# Editing a nanobody against ferrous iron transport protein A

The target is ferrous iron transport protein A from Chlorobiaceae.

Target sequence: MKLSELKAGDRAEVTSVAAEPAVRRRLMDLGLVRGAKLKVLRFAPLGDPIEVNCNGMLLTMRRNEAEGITVHILAGDEGHPHGWPGFRRRHRFGKRA

Starting nanobody, numbered sequentially rather than by an antibody scheme: QLQLQESGPGLVKPSETLSLTCTVSGGSIDLSKYYWGWIRQPPGKGLEWIGHISKSGSPEYNPSLENRVTISVDTSKNQFSLKLSSVTAADTAVYYCARGEQFEGSSILVFGYYRGQGTLVTVSS

Modelled complex:
Amino acid sequence: MKLSELKAGDRAEVTSVAAEPAVRRRLMDLGLVRGAKLKVLRFAPLGDPIEVNCNGMLLTMRRNEAEGITVHILAGDEGHPHGWPGFRRRHRFGKRA
Amino acid sequence: QLQLQESGPGLVKPSETLSLTCTVSGGSIDLSKYYWGWIRQPPGKGLEWIGHISKSGSPEYNPSLENRVTISVDTSKNQFSLKLSSVTAADTAVYYCARGEQFEGSSILVFGYYRGQGTLVTVSS
């Protein structure tokens, strides 16, 4: 299915990217490649673009650009509460500049 | 190499103003080429776009925050800032300053590839 067909909260894995060669190369350099995982966040305020999180990046693209990205939807884990079990992980390393 | 560094208080009281500064080094703030802005990640949640300065020099804000947010830039200091007024516990998050770019030949915008390490701001009494 296409990225443009997802809704907010959906998680998916990229299967192909079709775009102008220079654009596709830039997307691939940023890690938007086959196997990359993404999450649809919400509409961006700059019109009707789709806002996604991919590899820790925010990507904003128009619907027609998102039609060039083929994905398969992943089983949702949306809204799953943190459980427990009382595993606490303390991270004692200092800040780095 | 370009670096972005957040600075500001890590603890803010409810109803007060959260204020952060991003210092850019290894490159300059160029509003003709890049978008400069802020994102945040509340605990256990995804990234949320706060706002940015567009190529026109005008700020653009997430509508859910627009009445409380101000982003400004000082090119002479190579810095830009975030002010978020009237904070509540819901504003507790890791805040990142970031650079965005629009790809040549398309309207795709990328935020976050060039970003700071993030700074936790806790809103608490």

All structures and binding outcomes here are computed predictions, with no measurements behind them.

## 1. F103I/E104R

Both edits lie in the binder's CDR3 loop. F103 rests against the target's helical residues V23, R26, L27 and L30, while E104 only grazes V23. Against the target, F103I/E104R is predicted to make for a better binder, and this mutant becomes the running best.

I103 keeps all those partners except L30, and R104 stays peripheral. The pose shifts, bringing binder S106 against target V23. A smaller hydrophobic side chain may let the loop settle more comfortably, though the charge reversal could also contribute.

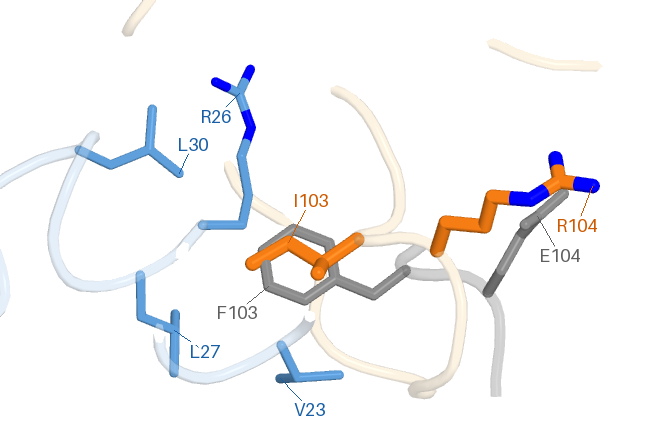
F103I/E104R beside target V23, R26, L27 and L30, with old side chains gray, new ones orange and target residues blue. Dashes in these pictures mark polar contacts in a single prediction; some don't hold up in repeat predictions, and the text doesn't count them.

## 2. L109I

In CDR3, L109 makes a backbone-to-backbone hydrogen bond with T60, on a target strand, and also leans against it. After L109I, the binder is expected to show roughly the same affinity as the running best, so the edit is set aside.

The pose shifts and the packing disappears, but the hydrogen bond survives. The backbone probably supplies the more useful contact here.

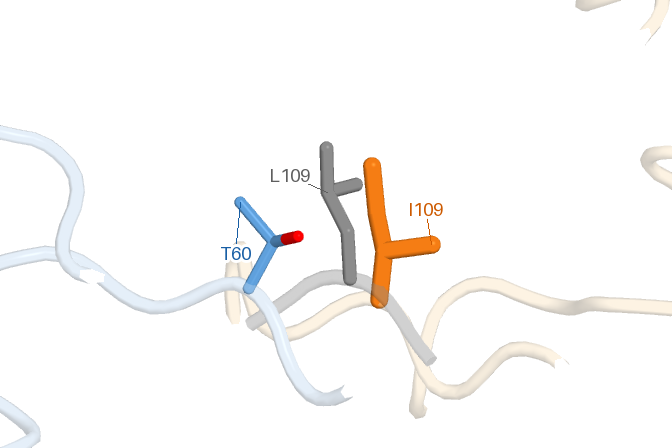
L109I beside target T60.

## 3. I108N

CDR3 residue I108 nestles among target L27, M61 and E65. Checked in silico, I108N looks like a major downgrade and is dropped.

The mutant cannot be placed reliably on the target, so its contacts are unknown. Leucine and methionine offer a greasy surface, where a polar amide would probably give up water without gaining good hydrogen bonds in return.

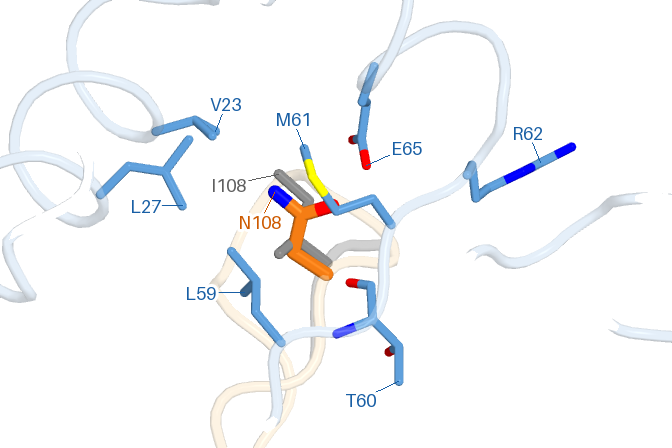
I108N among target residues including L27, M61 and E65.

## 4. S106R/I108Y

Binder S106 touches target V23, and I108 occupies the site formed by target L27, M61 and E65. With S106R/I108Y present, the binder's hold is predicted to loosen sharply. Neither edit is kept.

No trustworthy arrangement of the complex emerges. Tyrosine may be too bulky for a site that suits isoleucine, but its effect cannot be separated from that of the new arginine.

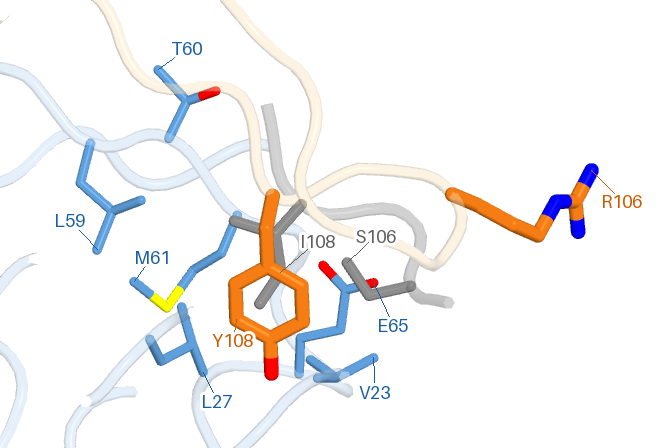
S106R/I108Y near target V23, L27, M61 and E65.

## 5. S107R/V110P/Y114F

Within CDR3, S107 lies against target R62 and hydrogen-bonds to E65 through both backbone and side chain. Binder V110 contacts target L30, M57 and L59, while Y114 skims target R26. With S107R/V110P/Y114F, modelled binding drops, and the running best stands.

R107 loses the side-chain bond to E65 and puts a positive charge close to the positive R62. P110 loses L59, and F114 has no lasting contact. In the shifted pose, binder E101 also loses its salt bridge to target R26. Charge repulsion and the lost polar contacts are plausible causes, although no single edit can be blamed.

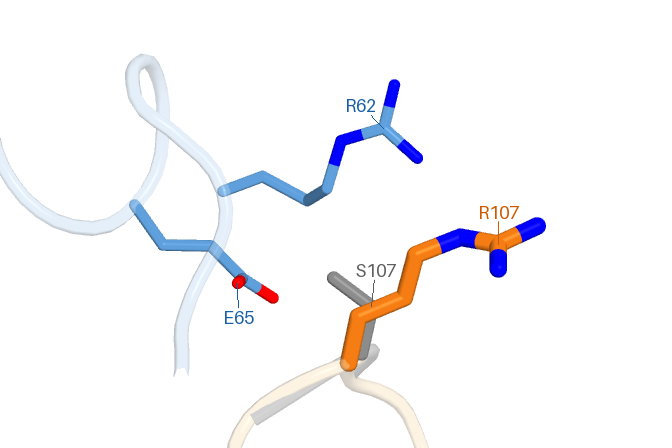
S107R beside target R62 and E65.

## 6. E60N/E101D

E60, in CDR2, sits near the like-charged target E51, and CDR3's E101 forms the salt bridge with target R26. The computed outcome of E60N/E101D is a complex of about the same stability, and both edits are left behind.

N60 has no persistent target contact, while the shorter D101 still reaches R26. The pose moves, and binder V110 parts from target L59. Relief of repulsion may offset the lost packing, or both may matter little.

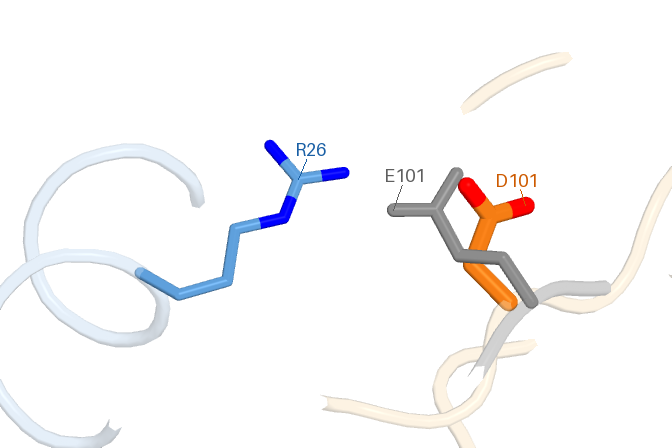
E101D beside target R26, with the old binder laid onto the new pose.

## 7. Q102R

Q102 belongs to CDR3 but has no regular contact with the target. Q102R makes for an essentially unchanged binder in the prediction and is not adopted.

Arginine finds no partner either, which probably explains why the extra charge is tolerated.

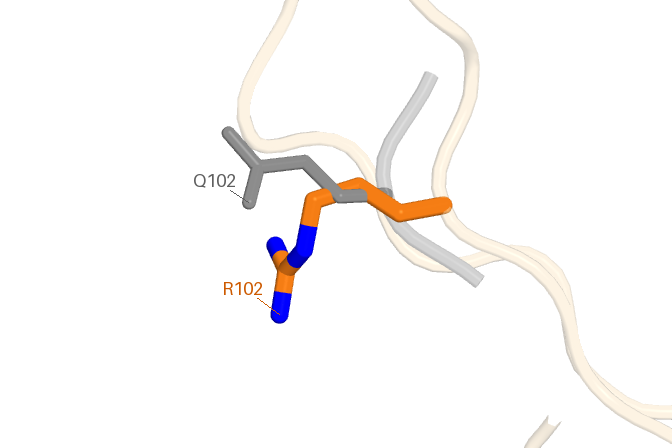
Q102R, with no target residue close enough to be drawn.

## 8. S107G/V110I

Binder S107 engages target R62 and E65, and V110 sits on the hydrophobic patch of target L30, M57 and L59. After S107G/V110I, the binder shows a predicted loss in affinity relative to the running best, and the pair is discarded.

Although the pose shifts, I110 keeps valine's partners. G107 retains the backbone bond to E65 but loses the side-chain bond and the contact with R62. The missing hydroxyl, perhaps along with glycine's flexibility, is a likely cause, though extra bulk at 110 could also cost something.

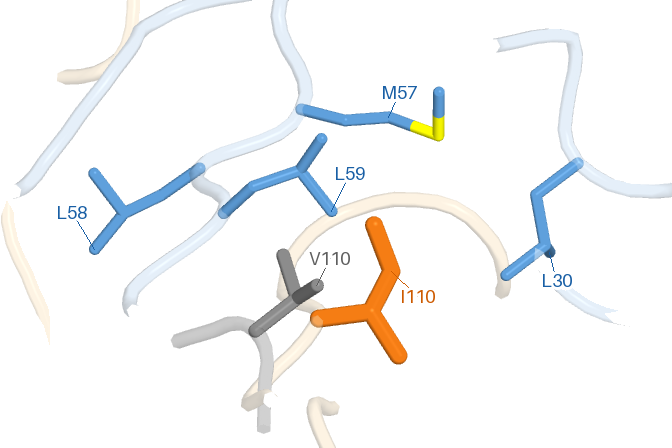
V110I beside target L30, M57, L58 and L59.

## 9. S106M/I108H

These edits replace the binder's serine next to target V23 and its isoleucine against target L27, M61 and E65. In silico, S106M/I108H looks like a severe downgrade and goes no further.

The binding geometry is too uncertain to read. Histidine is both more polar than isoleucine and differently shaped. Together with the asparagine and tyrosine mutants, this suggests that 108 needs an aliphatic side chain, although M106 may share responsibility.

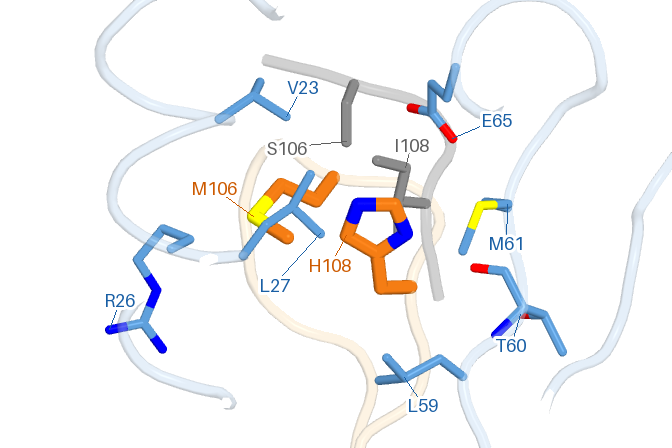
S106M/I108H near target V23, L27, M61 and E65.

## 10. Y61F/I103S/L109F

CDR2's Y61 has no stable target contact. Binder I103 lies against target V23, R26 and L27, and L109 pairs with target T60. With Y61F/I103S/L109F in place, the binder's hold is expected to loosen greatly, so none of these edits is retained.

The prediction yields no dependable complex. Serine at 103 would remove much of the hydrophobic cover that phenylalanine or isoleucine gives the target helix. That is a reasonable explanation, but the other edits are not ruled out.

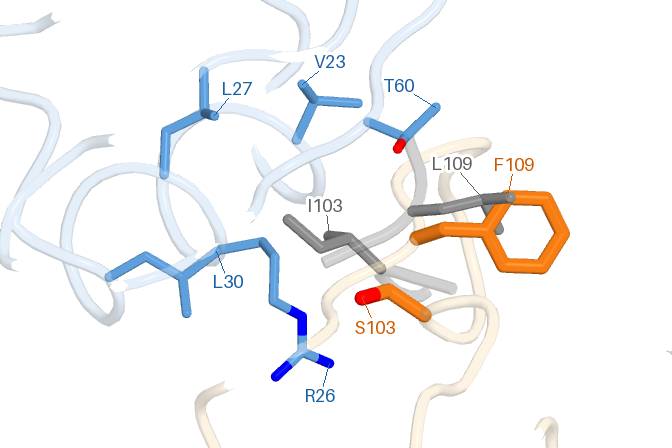
I103S and L109F with target V23, R26, L27, L30 and T60.

## 11. S106Q/L109F/Y114R

In CDR3, S106 meets target V23, L109 bonds to and leans on target T60, and Y114 brushes target R26. When S106Q/L109F/Y114R is tried, binding drops in the model, and the running best is unchanged.

Q106 still touches V23, F109 keeps only the backbone bond, and R114 has no consistent partner. As the pose shifts, the unedited binder S107 loses its side-chain hydrogen bond to target E65. The same bond disappears in mutants 5 and 8, so disturbing it from a distance may be part of the cost.

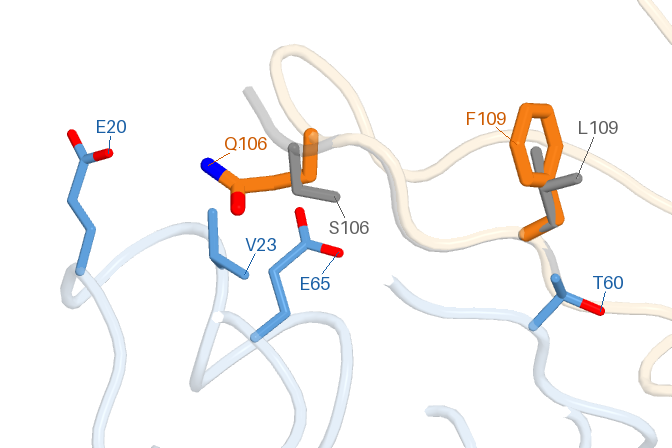
S106Q and L109F with target E20, V23, T60 and E65.

## 12. L109I/V110A/F111L

This stretch of CDR3 runs along a target strand. L109 and F111 lie against target T60 and L58, respectively, and bond to their backbones, while V110 contacts target L30, M57 and L59. The predicted outcome of L109I/V110A/F111L is a more stable complex, and this mutant becomes the running best.

Both backbone bonds persist, but I109 and L111 no longer pack against their partners, and A110 touches only M57. The pose shifts, and binder framework residue R115 gains packing against target G56. Smaller side chains may allow better seating, though the contacts alone do not explain the gain. Since L109I alone is about neutral, the other edits or the combination probably account for it.

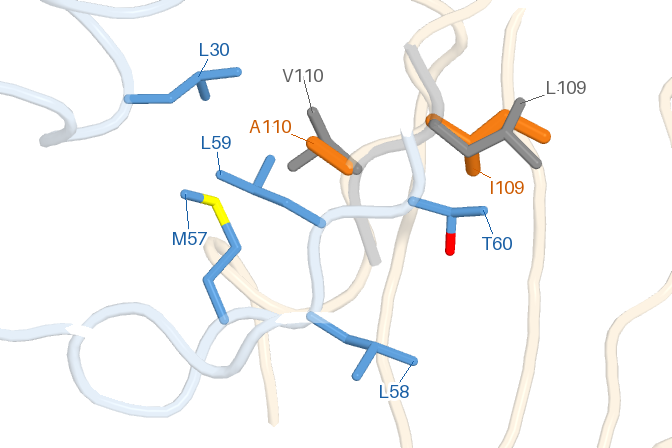
L109I and V110A with target L30, M57, L58, L59 and T60.

## 13. S106P/L111D

Binder S106 touches target V23, and L111 shares a backbone hydrogen bond with target L58. After S106P/L111D, the binder is predicted to show a large loss in affinity relative to the running best, and the edits are rejected.

No reliable bound position is found. Aspartate would bring a charge to a largely hydrophobic strand, while proline could distort the loop. Either might be enough.

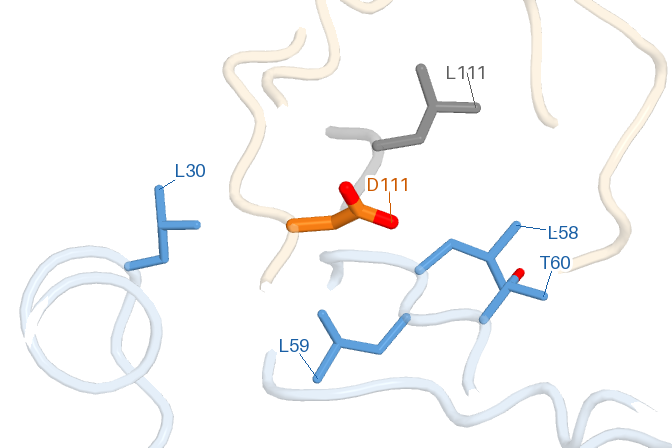
L111D laid onto the earlier design's pose, near target L30, L58, L59 and T60.

## 14. S32N

S32, in CDR1, makes no sustained contact with the target. Checked in silico, S32N looks like a wash, and serine stays.

The pose shifts, but N32 also remains unengaged, so this swap of small polar residues probably has little to act on.

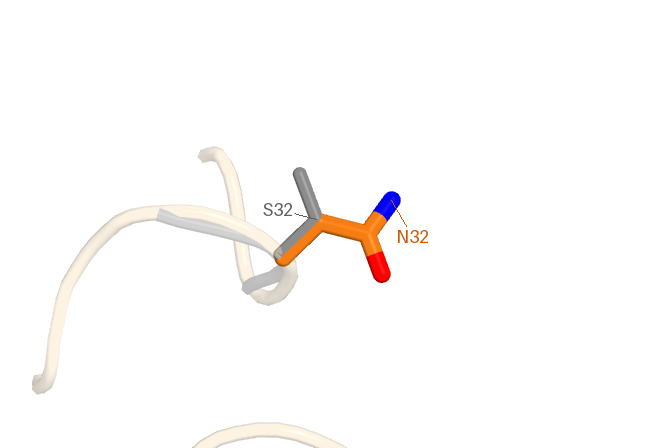
S32N, with the old binder laid onto the new pose and no target residue close enough to be drawn.

## 15. G105M

CDR3's G105 makes only glancing contact with target V23. Provided G105M is present, the binder's modelled hold loosens drastically, so glycine is kept.

The mutant's placement is too doubtful to assign contacts. Glycine takes up little room and permits backbone angles that other residues resist, so methionine may crowd the target helix or reshape the loop. A residue can matter even when it hardly meets the target.

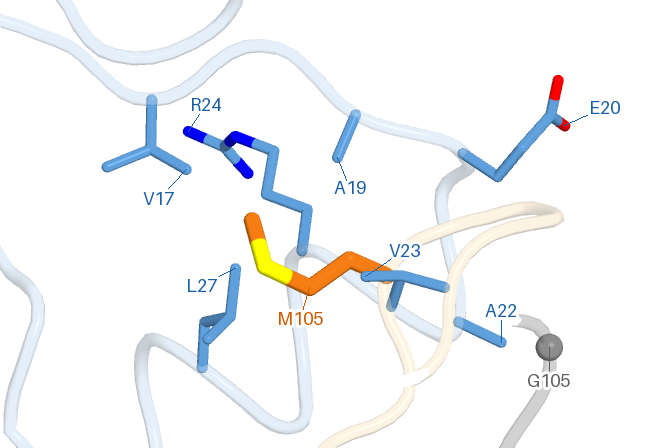
G105M laid onto the earlier design's pose, near target residues including E20, V23, R24 and L27.

## 16. Y35L

Y35 lies in CDR1 and has no persistent target contact. Against the target, Y35L is predicted to make for a better binder, and it joins the running best.

L35 has no regular contact either, so the contacts do not explain the improvement. An indirect effect on how the binder's loops sit is possible.

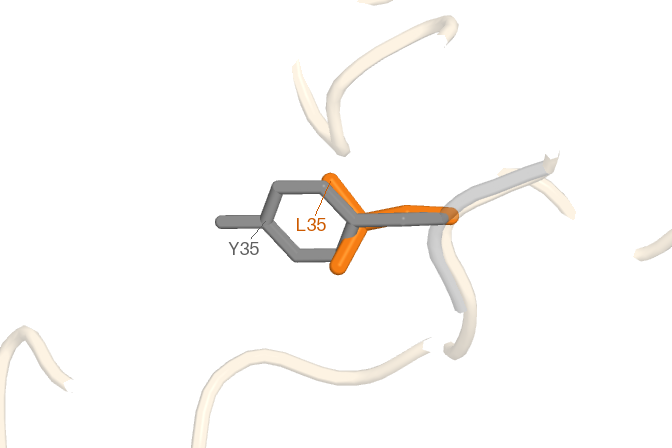
Y35L, with the old binder laid onto the new pose and no target residue near enough to show.

## The overall best design

The best design carries Y35L/F103I/E104R/L109I/V110A/F111L. It is predicted to bind far better than the starting nanobody, and its interface is modelled with confidence.

Final sequence: QLQLQESGPGLVKPSETLSLTCTVSGGSIDLSKYLWGWIRQPPGKGLEWIGHISKSGSPEYNPSLENRVTISVDTSKNQFSLKLSSVTAADTAVYYCARGEQIRGSSIIALGYYRGQGTLVTVSS

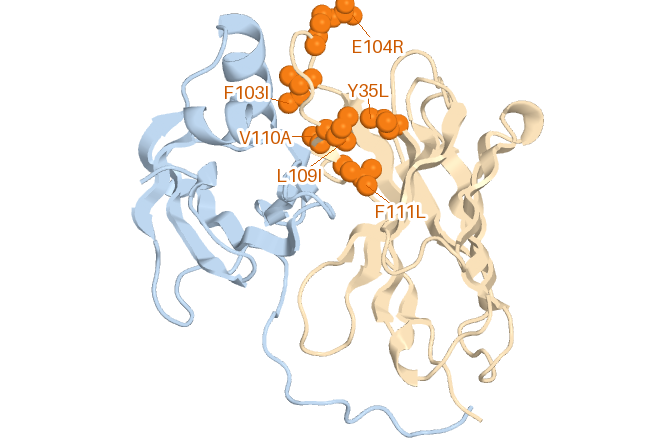
The whole final complex, with the target pale blue, the binder pale orange and the side chains that differ from the start as orange spheres.

## What this target wants from a binder

The predictions favor a CDR3 with hydrophobic anchors: I103 against target V23, R26 and L27, and I108 against target L27, M61 and E65. Binder positions 109 and 111 pair through their backbones with target T60 and L58, and the best arrangement tried has aliphatic residues there with a small alanine between them.

The favored designs also keep serine at 107 for its hydrogen bonds to target E65, and an acidic residue at 101 for target R26. Unedited residues complete the interface, so their preferences are untested. Binder Y113 covers target L30 and M57, while framework I39, L47, W49, Y96 and R115 together meet target N53, G56, L58 and W84.

The predictions most directly disfavor asparagine at binder position 108 and methionine in place of G105. With less certainty, because the edits come in combinations, they also argue against rings at 108 or 109, serine at 103, a negative charge at 111, proline at 106 or 110, and anything that breaks the side-chain bond from binder S107 to target E65.